The surface this nanobody covers is a mixture of helix, loop and the edge of a β-sheet, with hydrophobic side chains lying among charged ones. It belongs to a DUF1737 domain-containing protein from an unclassified Microcoleus. All structures here are modelled, so every effect on binding is a prediction rather than a measurement.

Target sequence: MNFDADRHIEGVPAGIEDVMSCVESILGDTWQKTGFGCLEIESERVKNGKIRVVVKGSTYYRYVITDAEVKKWLSGK

Starting nanobody: QVQLQESGGGLVQAGGSLRLSCAASGTSGLILVMGWYRQAPGKERELVAGITLSGRTNYADSVKGRFTISRDNAKNTVYLQMNSLKPEDTAVYYCAVLLPNPDNPDEYEEYWGQGTQVTVSS

Numbering is sequential along each chain, not by an antibody scheme. Every trial mutates the binder and is compared with the working design, the best one so far.

## Trial 1: Leu53 to Phe

Leu53, in CDR2, rests against the target's Ser21 and Cys22, while its backbone hydrogen-bonds to target Asp18. With Phe there, the nanobody is a poorer predicted binder. No reliable pose emerges, but the ring may be too bulky for this spot on the helix.

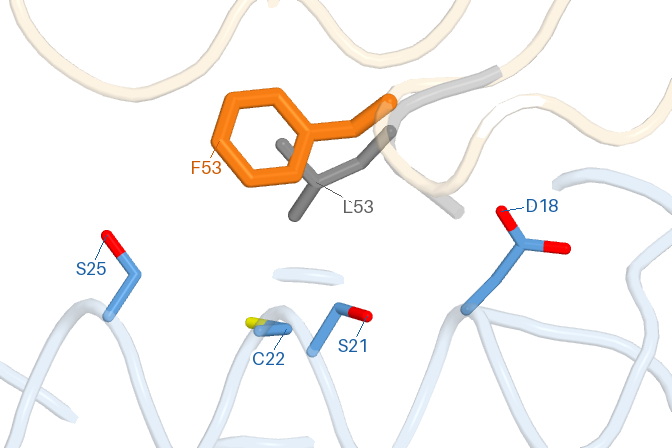
Leu53 to Phe near Asp18, Ser21 and Cys22, with the old side chain gray, the new one orange and target residues blue. Dashes in these pictures mark polar contacts in a single prediction; only those that persist from model to model count as bonds in the text.

## Trial 2: Ser54 to Leu

Ser54 lies against target Glu17 and Asp18, hydrogen-bonding to Asp18 through both backbone and side chain. Leu brings a large predicted loss, and the complex cannot be modelled with confidence. It probably hurts to replace a small hydroxyl with a greasy group beside two carboxylates.

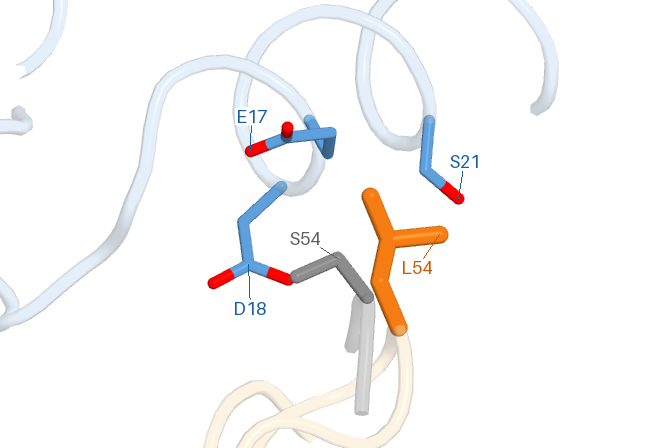
Ser54 to Leu beside target Glu17, Asp18 and Ser21.

## Trial 3: Gly35 to Ile

Gly35, in CDR1, only grazes target Ile9. Changing it to Ile is predicted to be strongly deleterious. There is no dependable pose to inspect, though glycine's lack of a side chain may be what leaves room for Ile9.

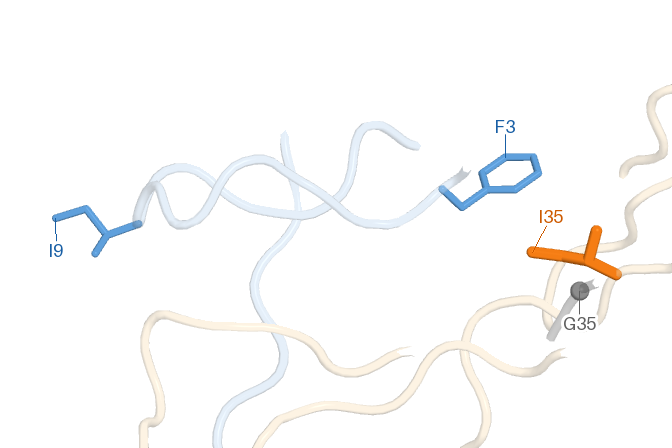
Gly35 to Ile, with target Phe3 and Ile9.

## Trial 4: Asp106 to Tyr

Asp106, in CDR3, forms a salt bridge with target Arg62. The mutation is predicted to be neutral and is not kept. Tyr106 packs against target Tyr60 and Arg62 and makes a backbone hydrogen bond to Arg62, while binder Glu44 loses its salt bridge to target Arg7. The new contacts may simply offset the lost ones.

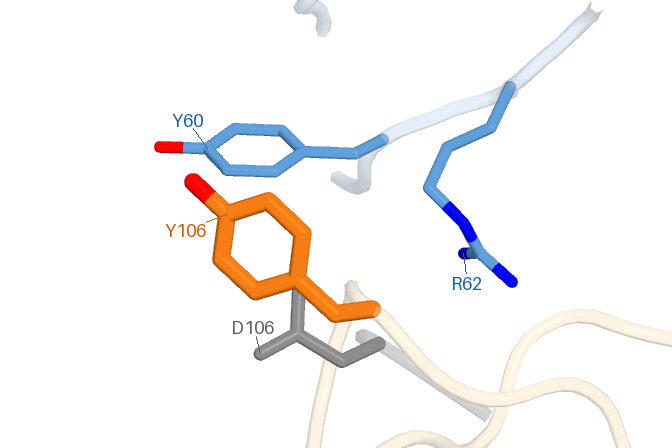
Asp106 to Tyr, with target Tyr60 and Arg62.

## Trial 5: Thr52 to Gln, Arg56 to Pro, Asp106 to Pro

Thr52 touches target Val12 and Asp18, hydrogen-bonding to the latter. Arg56 lies along target Ala14 and Gly15, bonds to the Ala14 backbone and pairs with Glu69, while Asp106 pairs with target Arg62. After all three mutations, the modelled interaction gets much weaker, with no trustworthy pose. Prolines could distort both loops, and Gln could crowd Asp18, but the effects cannot be separated.

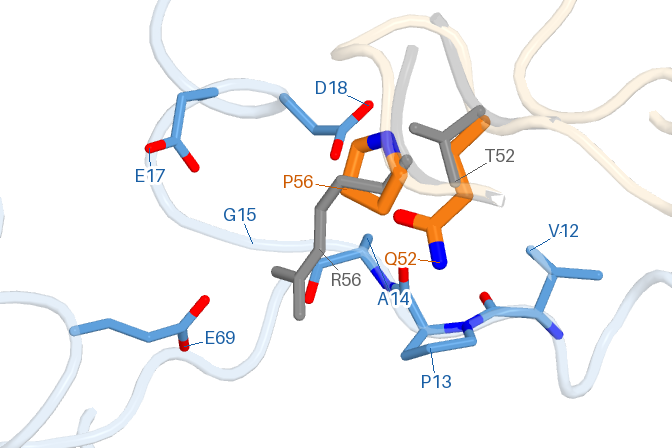
Arg56 to Pro and Thr52 to Gln, laid onto the earlier design's pose near target Val12, Ala14, Asp18 and Glu69.

## Trial 6: Gly29 to Phe

Gly29, in CDR1, just brushes target Tyr61. Phe leaves predicted binding about the same and is not carried forward. The ring finds target Thr59, but binder Tyr37 loses its packing on target His8, and binder Glu44 and Leu47 lose contact with target Arg7. A gain at one edge seems to be cancelled at another.

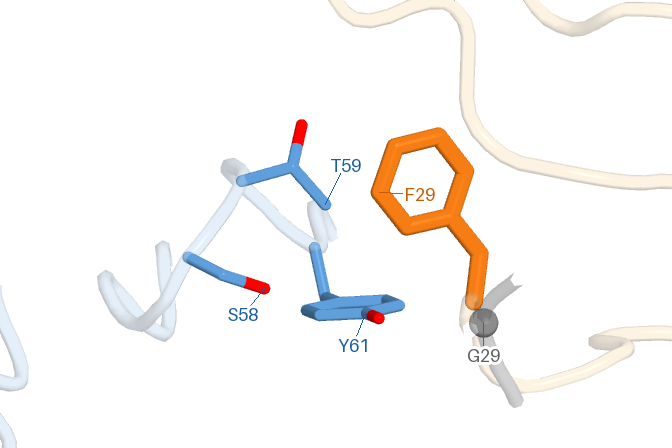
Gly29 to Phe near target Ser58, Thr59 and Tyr61.

## Trial 7: Arg56 to Asp

This mutation reverses the charge of the residue that follows the target's Ala14–Gly15 loop and pairs with Glu69. The result is a predicted loss, without a credible pose. Repulsion is a plausible cause, since target Glu17, Asp18 and Glu69 make this neighborhood acidic.

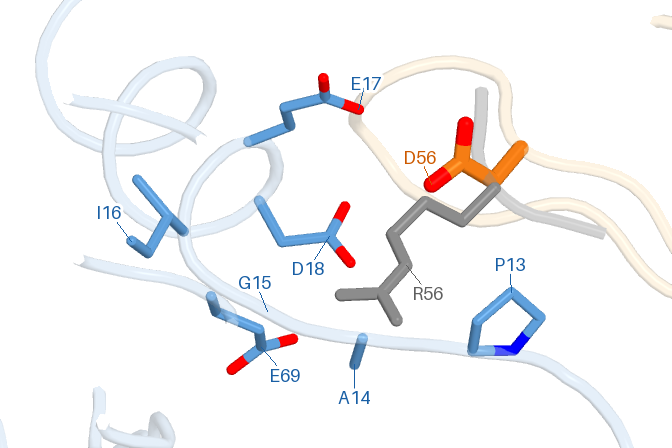
Arg56 to Asp among target Ala14, Glu17, Asp18 and Glu69.

## Trial 8: Val33 to Ile

Val33, in CDR1, sits against target Ile9 and Val12. Adding one carbon is predicted to be neutral, so Val stays. Ile33 retains both contacts and reaches target Glu10, and binder Pro105 picks up target Tyr60. There appears to be room for the extra bulk but little reward.

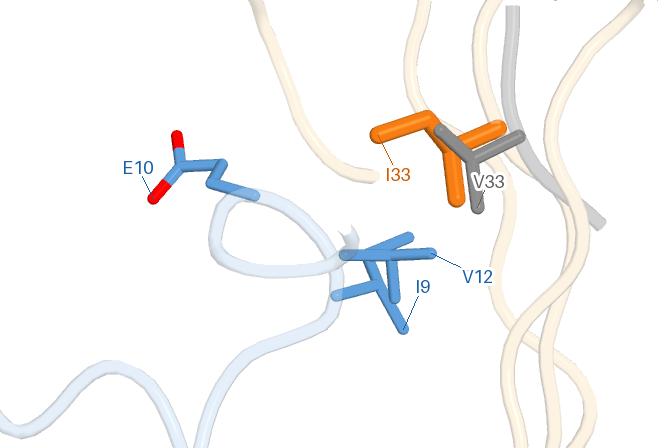
Val33 to Ile, with target Ile9, Glu10 and Val12.

## Trial 9: Leu53 to Asp

A charged residue now replaces the leucine that covers target Ser21 and Cys22 and bonds through its backbone to Asp18. This variant is a far poorer predicted binder and has no convincing pose. Asp likely gives up nonpolar packing while bringing negative charge close to Asp18. Together with the Phe result, this suggests that both size and character matter here.

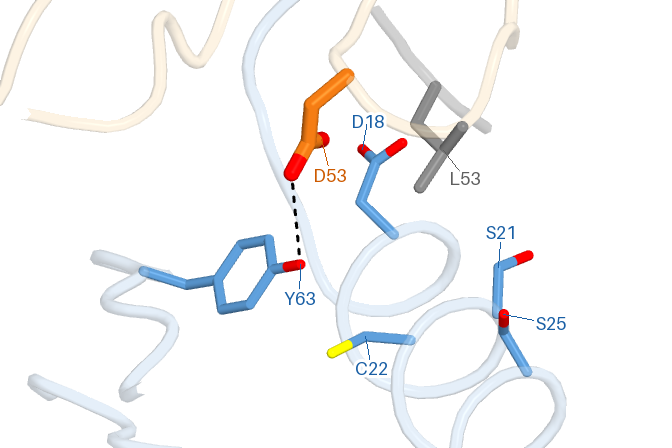
Leu53 to Asp near target Asp18, Ser21 and Cys22.

## Trial 10: Asn58 to Asp

Asn58, in CDR2, leans on target Val12. Asp is predicted to be beneficial and joins the working design. It keeps the Val12 contact and forms a salt bridge with target Arg7, which no longer pairs with binder Glu44. Asp58 may be the better-placed partner, supplying charge with almost no change in shape.

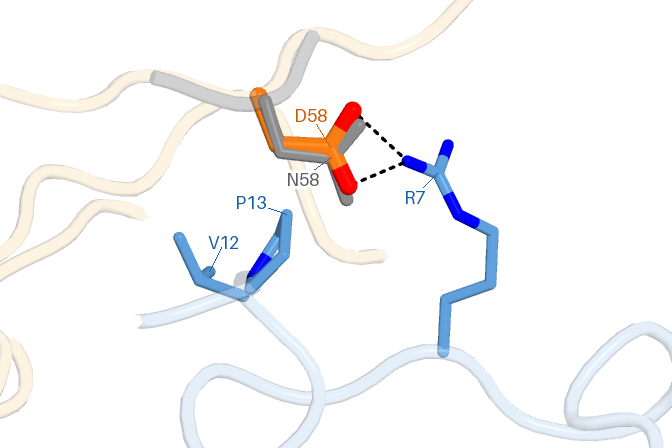
Asn58 to Asp, with target Arg7, Val12 and Pro13.

## Trial 11: Leu30 to Ser

Leu30, in CDR1, nestles among target Cys22, Ser25 and Tyr61, with a backbone hydrogen bond to Tyr61. Ser produces a large predicted loss, and the binder's placement becomes uncertain. A small polar side chain probably cannot fill this largely nonpolar niche between helix and strand.

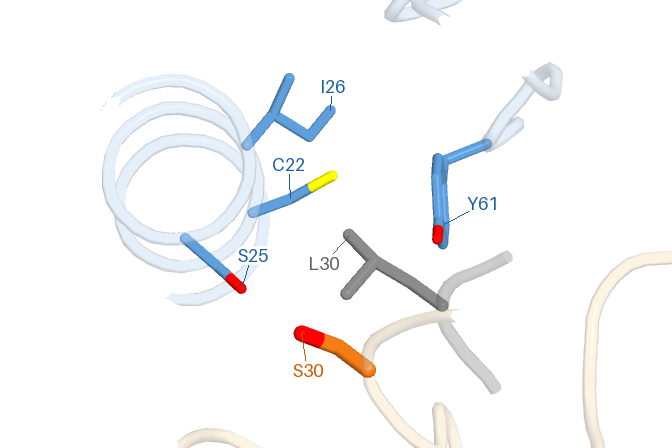
Leu30 to Ser among target Cys22, Ser25, Ile26 and Tyr61.

## Trial 12: Arg56 to Ser

In the working design, Arg56 touches target Ala14 and Gly15, bonds to the Pro13 and Ala14 backbone, and pairs with Glu17 and Glu69. With Ser, the modelled interaction hardly changes, and Arg is retained. Ser56 makes only the hydrogen bond to the Pro13 backbone. The salt bridges thus look dispensable, which supports repulsion as the problem with Asp.

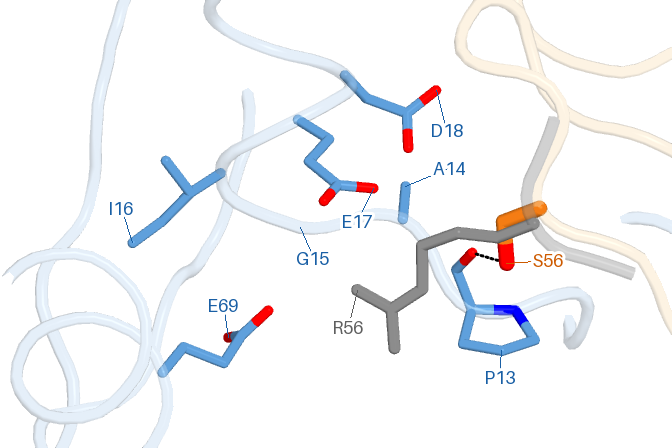
Arg56 to Ser near target Pro13, Ala14, Glu17 and Glu69.

## Trial 13: Ala96 to Leu, Leu98 to Asp, Tyr108 to Asn

In CDR3, Ala96 scarcely reaches target Ile9, Leu98 covers target Ile9 and Glu10, and Tyr108 hydrogen-bonds to the backbone of target Arg62. The combination is predicted to be highly deleterious, and no firm pose results. Asp98 could be unwelcome beside Ile9 and Glu10, or Leu96 could crowd the site, but no single mutation can be blamed.

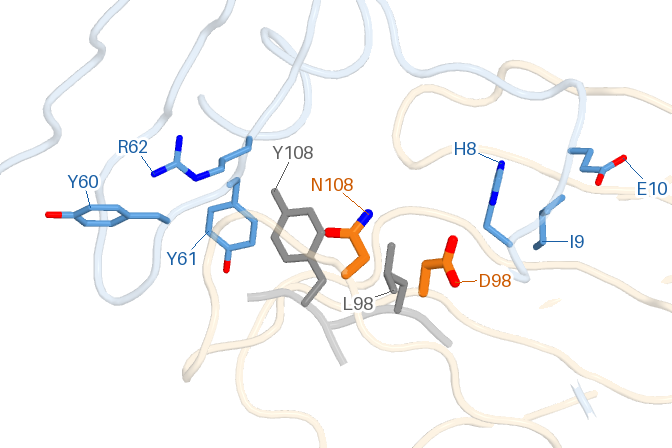
Leu98 to Asp and Tyr108 to Asn, with target Ile9, Glu10 and Arg62.

## Trial 14: Leu30 to Ile, Asp106 to Tyr, Tyr108 to Asn

Leu30 contacts target Cys22, Ser25 and Tyr61, Asp106 pairs with target Arg62, and Tyr108 bonds to that arginine's backbone. The modelled interaction gets stronger, and all three mutations enter the working design.

Ile30 preserves the leucine's contacts and adds target Ile26. Tyr106 packs against target Tyr60 and makes a backbone hydrogen bond to Arg62, while Asn108 bonds to target Glu10 and Arg62. Binder Pro105 gains target Tyr60, and binder Thr52 loses its packing on target Asp18. Fuller packing and new hydrogen bonds may both help, but the credit belongs to the set; Tyr106 alone was neutral earlier.

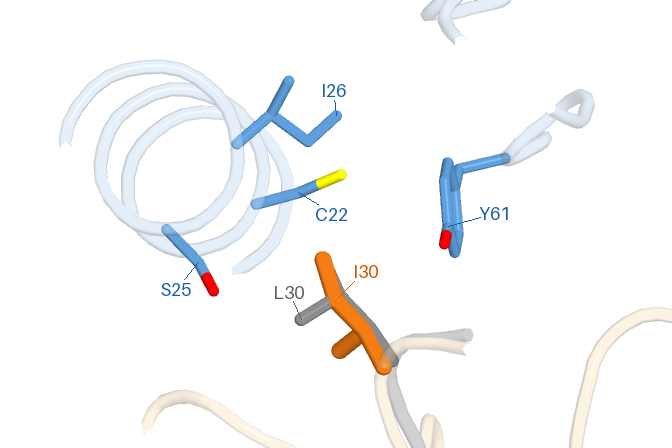
Leu30 to Ile among target Cys22, Ser25, Ile26 and Tyr61.

## Trial 15: Thr52 to Phe, Arg56 to Lys, Glu110 to Tyr

Thr52 touches target Val12 and Ala14 and bonds to Asp18. Arg56 follows the target loop and pairs with Glu17 and Glu69, and Glu110 rests on target Ile9. Together the mutations give a much poorer predicted binder, with no settled pose. Since position 56 tolerates Ser, the new rings are likelier suspects than Lys, though neither is tested alone.

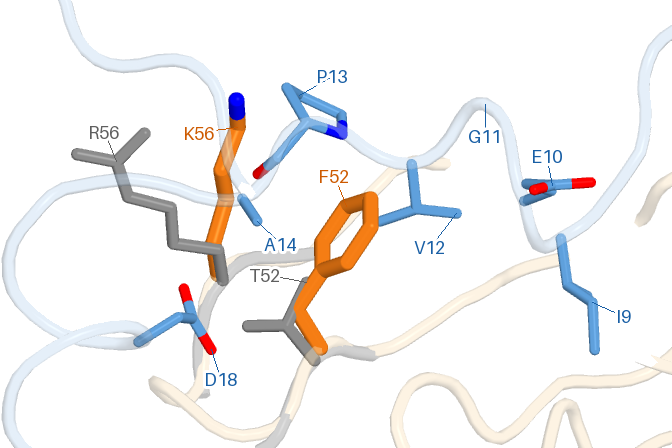
Arg56 to Lys and Thr52 to Phe, laid onto the earlier design's pose near target Val12, Ala14 and Asp18.

## Trial 16: Leu32 to Ile

Leu32, in CDR1, lies against target Tyr61. Its isomer brings a predicted gain and is kept. Ile32 touches the same tyrosine, and binder Thr52 regains its packing on target Asp18. These contacts do not clearly explain the gain, though the different branching might subtly adjust the loops.

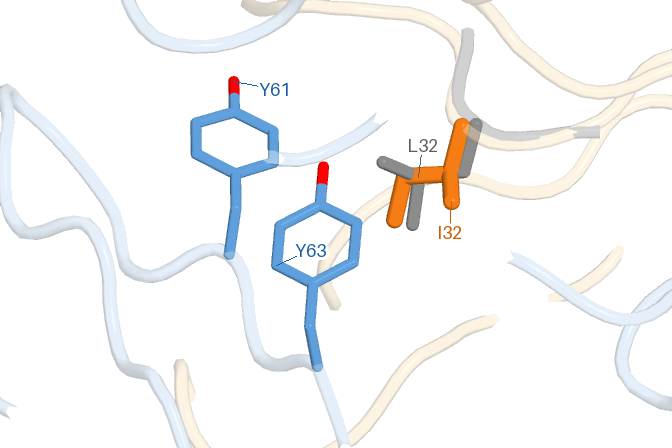
Leu32 to Ile, with target Tyr61 and Tyr63.

## What this target wants

The best design overall carries Ile30, Ile32, Asp58, Tyr106 and Asn108. It is a far better predicted binder than the start, with a moderately confident modelled interface.

Final nanobody: QVQLQESGGGLVQAGGSLRLSCAASGTSGIIIVMGWYRQAPGKERELVAGITLSGRTDYADSVKGRFTISRDNAKNTVYLQMNSLKPEDTAVYYCAVLLPNPDNPYENEEYWGQGTQVTVSS

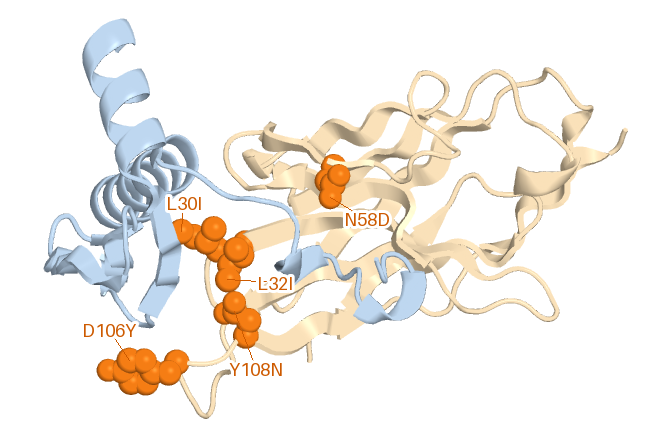
The final complex, with the target pale blue, the binder pale orange and side chains that differ from the start as orange spheres.

The predictions favor medium-sized aliphatic side chains at binder positions 30, 32 and 53, facing the target's helix around Cys22 and its strand at Tyr61. Target Ile9 is covered by binder Val33, Tyr37, Leu47 and Leu98, with Gly35 apparently leaving it space.

Among polar contacts, the models favor keeping the hydroxyls of binder Thr52 and Ser54 at target Asp18, although Thr52 is never changed alone. They also favor an acid at binder position 58, opposite target Arg7. Binder Tyr106 and Asn108 suit the region around target Tyr60 and Arg62, at least alongside Ile30, and binder position 56 accepts Arg or Ser.

On the binder, the predictions argue against acids at 53 or 56, a ring at 53, a bulky side chain at 35, a greasy one at 54 and a small polar one at 30.